# Shaping an antibody interface against a ferredoxin domain

The target is a (2Fe-2S) ferredoxin domain-containing protein from Zetaproteobacteria, or possibly one domain of it. Its site spans two helical stretches and nearby loops, including the N-terminal segment.

Target sequence: MNNEAASDKQPSIEVCFGPECSDLGGRELAAELEAQGLKCIEGDCRDQCPNAPLVLVNNRMITDASVQKVLSRVNAE

Starting antibody Fv: VH: QVQLVQSGAEVKKPGSSVKVSCKASGGSFSSYAWSWVRQAPGQGLEYLGYIYLKLNLENYNEKFKGRVTITADKSTSTAYMELSSLRSEDTAVYYCARLTMPIVPDIDNEDVWGQGTMVTVSS VL: DVVMTQSPLSLPVTLGQPASISCRSSQSLLISDGNTYLNWFQQRPGQSPRRLIYKVSNRDSGVPDRFSGSGSGTDFTLKISRVEAEDVGVYYCMQTRTASLTFGQGTKLEIK

A model of the two together, with the target as the first chain:
Amino acid sequence: MNNEAASDKQPSIEVCFGPECSDLGGRELAAELEAQGLKCIEGDCRDQCPNAPLVLVNNRMITDASVQKVLSRVNAE
Amino acid sequence: QVQLVQSGAEVKKPGSSVKVSCKASGGSFSSYAWSWVRQAPGQGLEYLGYIYLKLNLENYNEKFKGRVTITADKSTSTAYMELSSLRSEDTAVYYCARLTMPIVPDIDNEDVWGQGTMVTVSS
Amino acid sequence: DVVMTQSPLSLPVTLGQPASISCRSSQSLLISDGNTYLNWFQQRPGQSPRRLIYKVSNRDSGVPDRFSGSGSGTDFTLKISRVEAEDVGVYYCMQTRTASLTFGQGTKLEIK
Repeated sequence: MNNEAASDKQPSIEVCFGPECSDLGGRELAAELEAQGLKCIEGDCRDQCPNAPLVLVNNRMITDASVQKVLSRVNAE
Repeated sequence: QVQLVQSGAEVKKPGSSVKVSCKASGGSFSSYAWSWVRQAPGQGLEYLGYIYLKLNLENYNEKFKGRVTITADKSTSTAYMELSSLRSEDTAVYYCARLTMPIVPDIDNEDVWGQGTMVTVSS
Repeated sequence: DVVMTQSPLSLPVTLGQPASISCRSSQSLLISDGNTYLNWFQQRPGQSPRRLIYKVSNRDSGVPDRFSGSGSGTDFTLKISRVEAEDVGVYYCMQTRTASLTFGQGTKLEIK
């Protein structure tokens, strides 16, 4: 086997879609990430709504999330 | 300085497959997306897909779904594009390219293109 | 898919005169990071494409100052302030806002 196989390190990405998080752009953020080929799953605020948008990458939270912060995190892991 | 060197021209019969290689030098292979673009004679550029090994991601132009497979070999820093069930309208120059895109970190902000591989499909 | 539409498709220009190429996208190319993912490529006869402009207005290294890009949202323009003989070729806009990359149809620039 050549070492050609794609990495099996596909990050889990969970985006909070609670009402407050959605008002601050969580759904738009998920759509932008999915447009780049990343899969996002729906999550809840984890009691962090004041710090929305909220995204977990491999179960580690990003507060005040942006597409750039998420992409930076996924490429760092 | 990254360079992309592609395999040589091919002449194929309809119904067969072709696999074009693209060897990258001078860079971290897994940290970039490797895209494939084709250009039929006298026509514009047409995206086929990419592979990004770091995140185990592949993307394909839906027009070619089921006929295009993009793979890569990290150990040789080589990307491959295979197109099956060839038709005469698949006659084109096939390019590999490292294109800047949001999902790939903006490490050195440089697009790089291979020299192109002419694939001719004729009976 | 994001549809990219270029105008004109054929552009005859007198040496030393300005040239302008329009590109329109079917949806905004802006991402919430503040960047707009619209690129311009040049393909000289017999050569591979070469990027001239990325993220609307940023010139690549080695690209002459006579090339400039502008625009926002869905409407973009590539300008050449004074066309030179070496500028002959086909110019493409291309979006990377989405993973399904798309090119405009191309604009063939010729010296008349």

Each chain is numbered sequentially, and antibody residues are marked heavy or light. All structures, and every verdict on whether a mutation helps binding, are computed rather than measured.

## The loops around the target's helices

Trial 1. Heavy Tyr52 hydrogen-bonds to target Asn75, heavy Leu55 touches target Pro11 and Val74, heavy Pro102 meets target Gln36, and light Ile31 rests on target Val67. What happens with heavy Y52L, L55I and P102E plus light I31M?

Result: This is a far poorer predicted binder than the start, with no reliable pose. Losing the tyrosine hydroxyl may contribute, but the mutations cannot be separated.

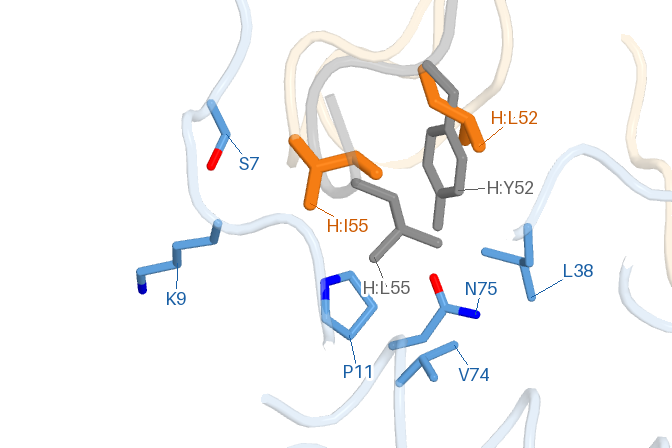
Heavy L55I and Y52L are overlaid on the earlier pose, with old side chains gray, new ones orange, and target residues, including Pro11, Val74 and Asn75, blue. Throughout, dashed lines are the polar contacts of just the one model drawn; the text follows the consensus of the predictions, so the two can differ.

Trial 2. Heavy Leu53 touches target Ala6, while heavy Ile103 contacts target Gln36 and Leu38 and bonds through its backbone to target Asn75. Light Ser32 and the light Arg97 backbone hydrogen-bond to target Glu32 and Gln36, respectively. How do heavy L53M and I103Q with light S32K and R97K fare?

Result: They are predicted to be strongly deleterious, and the antibody's placement becomes uncertain. A polar glutamine beside target Leu38 is one possible cause.

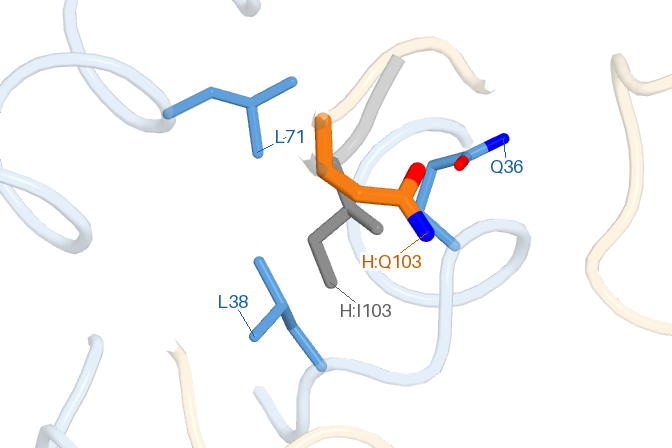
Heavy I103Q is overlaid on the earlier pose near target Gln36, Leu38 and Leu71.

Trial 3. Light Arg97 holds target Gln36 through a backbone hydrogen bond. What does light R97Y do alone?

Result: It is predicted to be neutral and is not kept. The bond persists, presumably because either residue supplies the same backbone.

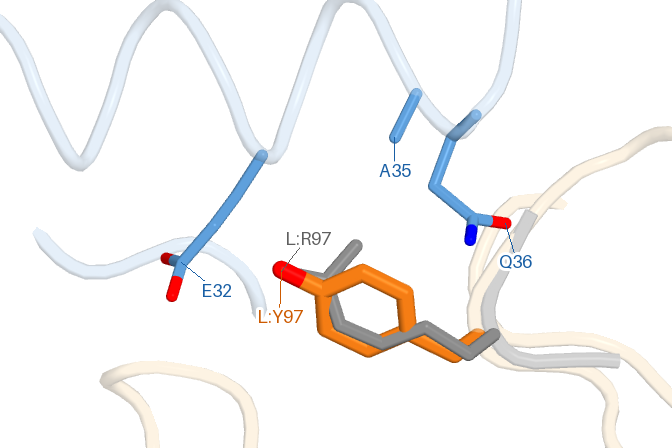
Light R97Y appears with target Glu32, Ala35 and Gln36.

Trial 4. Heavy Pro102 lies against target Gln36, and light Ser32 bonds to target Glu32 through both backbone and hydroxyl. What follows from heavy P102A with light S32R?

Result: The pair is predicted to be very harmful, yielding no dependable pose. A positive charge at light 32 might seem suited to glutamate, yet both lysine and arginine accompany large setbacks, though neither is tested alone.

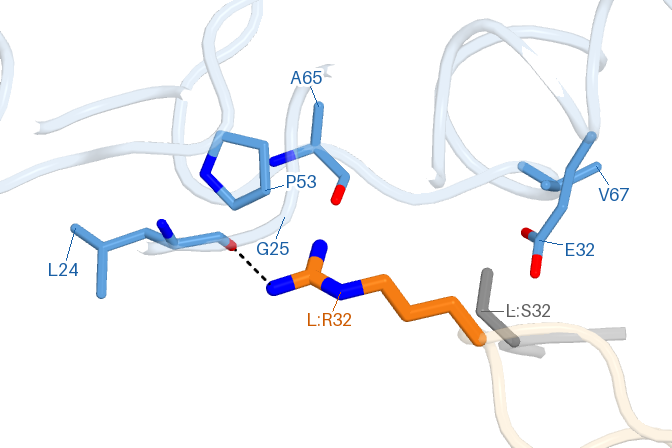
Light S32R is shown with target residues including Glu32 and Val67.

Trial 5. Heavy Ile103 contacts target Gln36, Leu38 and Asn75. Heavy Leu57 grazes target Gln10, Gly37 and Leu38, while light Thr96 and Thr98 brush target Gln36, the latter also Ala35. What of heavy L57N and I103L with light T96S and T98V?

Result: The set is predicted to be neutral, so the start remains the best design so far. Heavy Asn57 bonds to the target Gly37 backbone, and heavy Leu103 retains target Leu38 and Asn75. Contact with target Gln36 fades, perhaps offsetting the new bond.

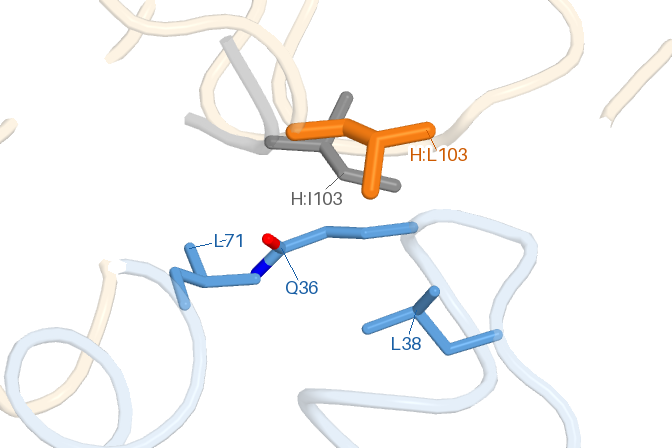
Heavy I103L is drawn beside target Gln36, Leu38 and Leu71.

## CDR-H3, CDR-L3 and their neighbours

Trial 6. Heavy Pro102 and Pro105 rest against target Gln36 and Asn75, respectively. How does CDR-H3 respond to heavy P102I and P105E?

Result: The variant is a better predicted binder and becomes the best design so far. Heavy Ile102 reaches target Gln36 and Leu71, while heavy Glu105 stays against target Asn75. The pose shifts, adding hydrogen bonds from light Asp33 to target Gln68 and from the light Thr96 backbone to target Gln36. Replacing rigid prolines may let the loop settle differently, though neither mutation can claim the credit.

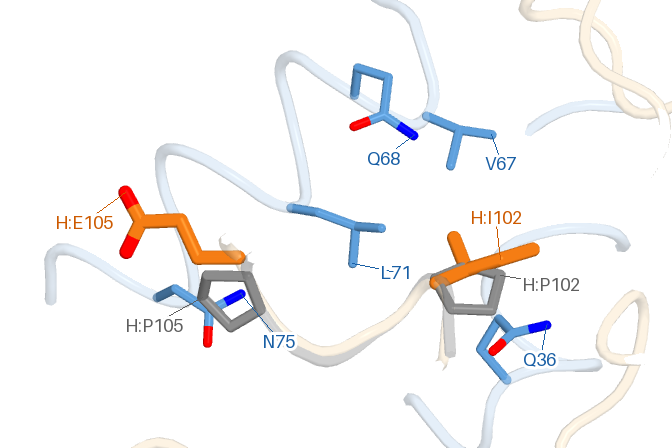
Heavy P102I and P105E appear with target Gln36, Leu71 and Asn75.

Trial 7. Light Ala99 pairs backbone to backbone with target Ala35 and touches target Gln36. What does light A99L do?

Result: It is predicted to be severely harmful, and no reliable pose emerges. Backbone pairing requires a close approach, which leucine may be too long to allow.

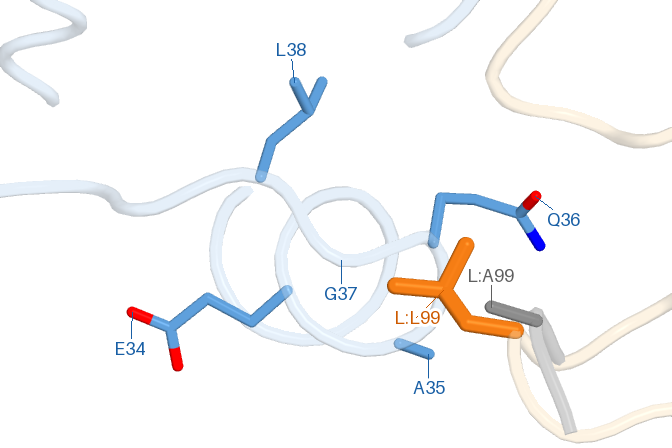
Light A99L is overlaid on the earlier pose beside target Ala35, Gln36 and Gly37.

Trial 8. Heavy Ile103 now contacts target Leu38 and Asn75, and light Ile31 touches target Glu32 and Val67. Light Arg97 bonds to target Gln36, while light Thr98 skims target Ala35 and Gln36. What comes of heavy I103L with light I31L, R97Y and T98S?

Result: The combination is predicted to be beneficial, and all four carry forward. Heavy Leu103 adds contact with target Gln36, and light Ser98 hydrogen-bonds to the target Ala35 backbone. Light Leu31 and Tyr97 preserve the old contacts, although light Thr96 loses its bond. A closer fit around target Ala35 and Gln36 may explain the gain, which belongs to the set.

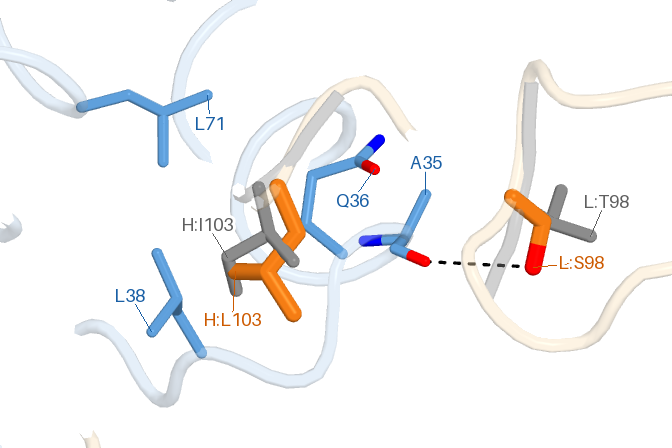
Heavy I103L and light T98S are shown with target Ala35, Gln36, Leu38 and Leu71.

Trial 9. Heavy Leu55 touches target Val74, heavy Ile102 and the light Tyr97 backbone meet target Gln36, and light Asp33 bonds to target Gln68. How do heavy L55W and I102F with light D33S and Y97F compare?

Result: They make a much poorer predicted binder, with no trustworthy placement. Aromatic crowding or loss of the aspartate's bond could be responsible.

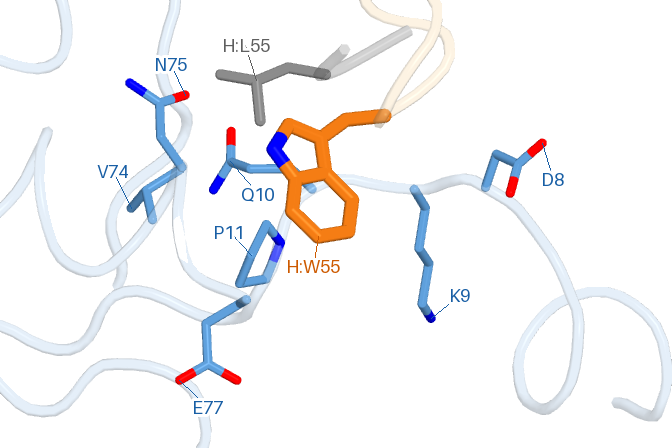
Heavy L55W appears near target Pro11, Val74 and Asn75.

Trial 10. Light Ala99 still sits against target Ala35 and Gln36. What about light A99V?

Result: Valine is predicted to be harmless but is not adopted. The backbone bond and packing survive, suggesting room for a short branch, though not for leucine's reach.

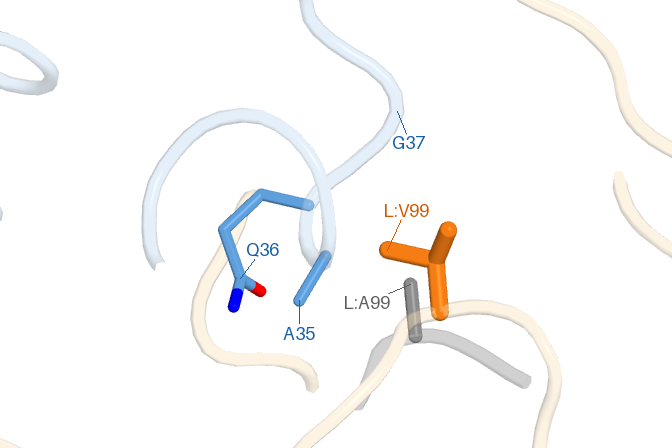
Light A99V is drawn with target Ala35, Gln36 and Gly37.

Trial 11. Heavy Thr100 makes no lasting contact with the target. What effect does heavy T100P have?

Result: It is predicted to be helpful and joins the best design so far. Proline also stays clear of the target, but hydrogen bonds appear from the heavy Asn56 backbone to target Gln10 and from heavy Glu105 to target Asn75. Its ring may restrain CDR-H3 in a useful shape.

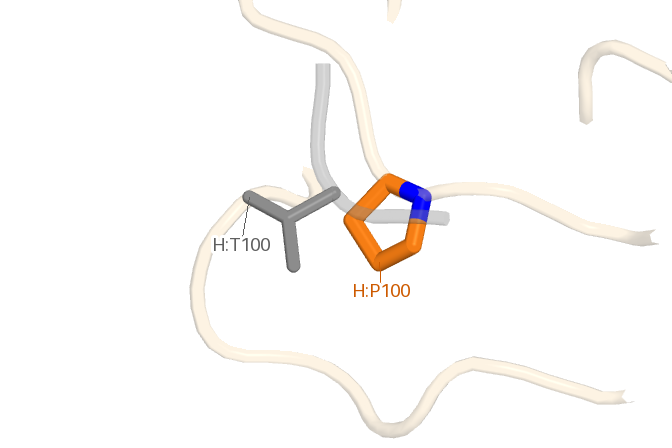
Heavy T100P is shown with no target residue near enough to draw.

Trial 12. Light Ser100 only brushes target Ala35. What does light S100I change?

Result: The mutation is predicted to be neutral, and serine stays. Isoleucine finds no consistent target partner, so its added hydrophobic surface probably goes unused.

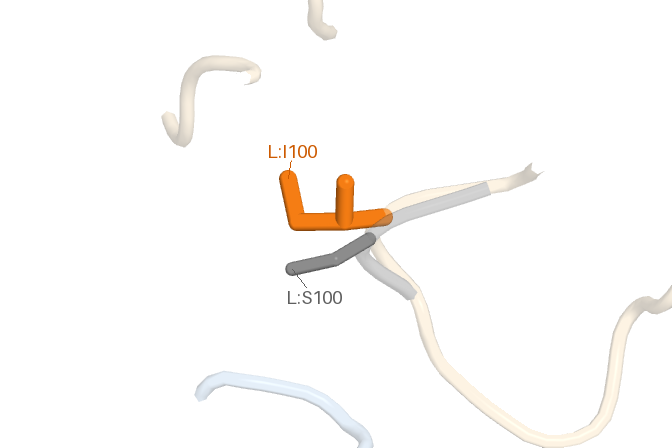
Light S100I appears with no target residue within drawing range.

## CDR-L1 and the heavy-chain contacts

Trial 13. Light Leu31 lies against target Glu32 and Val67. How does light L31W fare?

Result: This is a poorer predicted binder. Tryptophan keeps those partners and adds target Gln36, to which the heavy Leu103 backbone also gains a bond. These contacts do not explain the decline.

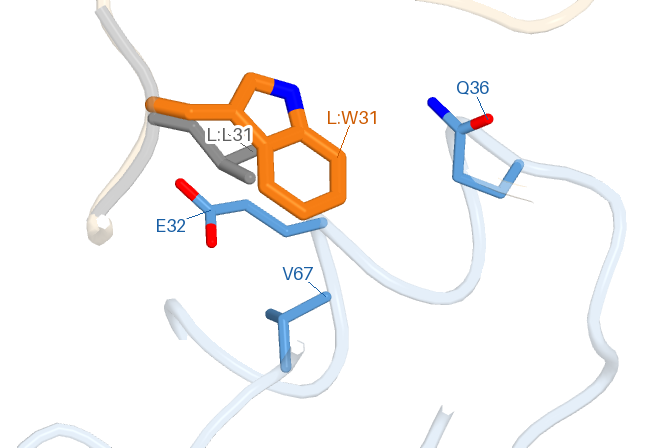
Light L31W is shown beside target Glu32, Gln36 and Val67.

Trial 14. Heavy Leu103 nestles against target Gln36 and Leu38, its backbone bonded to target Asn75. What follows from heavy L103F?

Result: It is predicted to be highly deleterious. The backbone bond survives, but the side-chain packing disappears, and heavy Glu105 loses its contact with target Leu71 and its bond to target Asn75. Although heavy Leu57 picks up target Leu38, the flat ring probably fits poorly where branched aliphatic side chains sit comfortably.

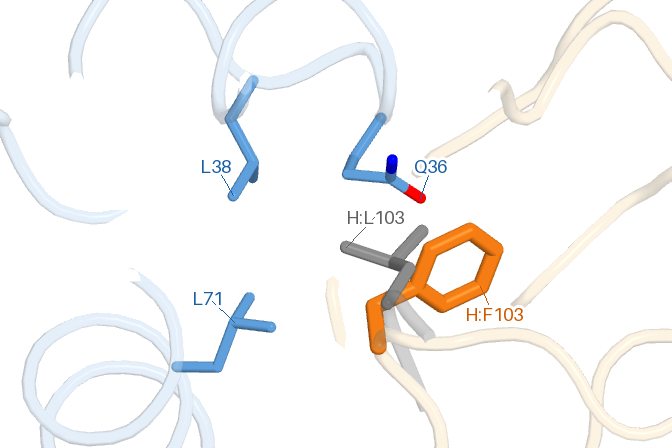
Heavy L103F appears with target Gln36, Leu38 and Leu71.

Trial 15. Heavy Tyr52 bonds to target Asn75, and light Leu31 touches target Glu32 and Val67. What happens with heavy Y52L and light L31Y?

Result: Together they are predicted to be very harmful. Light Tyr31 adds a bond to the target Glu32 backbone and contact with target Gln36, but light Ser32 loses its backbone bond. Heavy Leu52 disengages, and heavy Lys54 stops packing against target Asn75. Both mutations may contribute, since leucine lacks a hydroxyl and tryptophan is already disfavored at light 31.

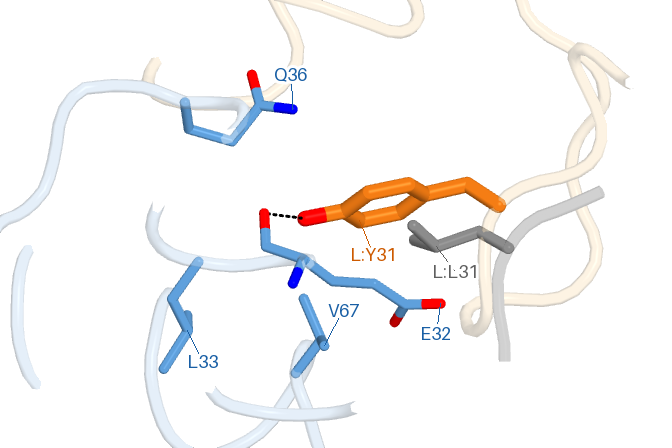
Light L31Y is drawn with target Glu32, Leu33, Gln36 and Val67.

Trial 16. Light Ser32 engages target Glu32 through backbone and hydroxyl. What does light S32L do?

Result: It is predicted to be harmless and is not retained. Leucine keeps the backbone bond and leans on target Glu28, Leu29 and Glu32, perhaps compensating for the missing hydroxyl.

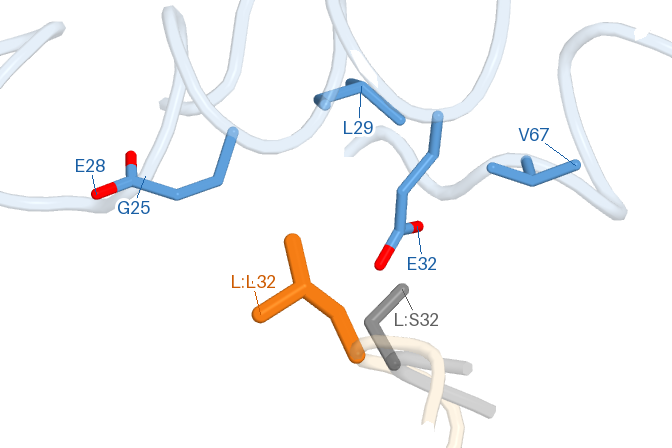
Light S32L appears beside target Glu28, Leu29 and Glu32.

## The whole interface

The overall best design, from trial 11, is a far better predicted binder than the start, with a confidently modelled interface. It carries heavy T100P, P102I, I103L and P105E, and light I31L, R97Y and T98S.

Final sequence: VH: QVQLVQSGAEVKKPGSSVKVSCKASGGSFSSYAWSWVRQAPGQGLEYLGYIYLKLNLENYNEKFKGRVTITADKSTSTAYMELSSLRSEDTAVYYCARLPMILVEDIDNEDVWGQGTMVTVSS VL: DVVMTQSPLSLPVTLGQPASISCRSSQSLLLSDGNTYLNWFQQRPGQSPRRLIYKVSNRDSGVPDRFSGSGSGTDFTLKISRVEAEDVGVYYCMQTYSASLTFGQGTKLEIK

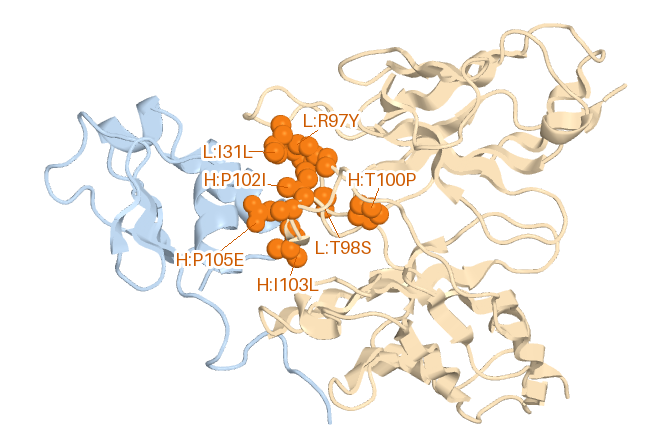
The final complex shows the target in pale blue and the antibody in pale orange, with side chains that differ from the start as orange spheres.

The predictions favor a heavy chain that grips target Asn75 through Tyr52, Lys54, Glu105 and the Leu103 backbone. They favor branched aliphatic side chains at heavy 102 and 103, around target Gln36 and Leu38, supported by proline at heavy 100.

On the light chain, they favor leucine at 31 against target Val67, and hydrogen bonds from positions 97 to 99 to target Ala35 and Gln36, with alanine or valine at 99. Light 97 accepts arginine or tyrosine, and light 32 serine or leucine. They disfavor large aromatics at light 31, phenylalanine at heavy 103 and leucine at light 99. Less certainly, because the evidence comes from combined mutations, they discourage replacing heavy Tyr52 or placing a positive charge at light 32.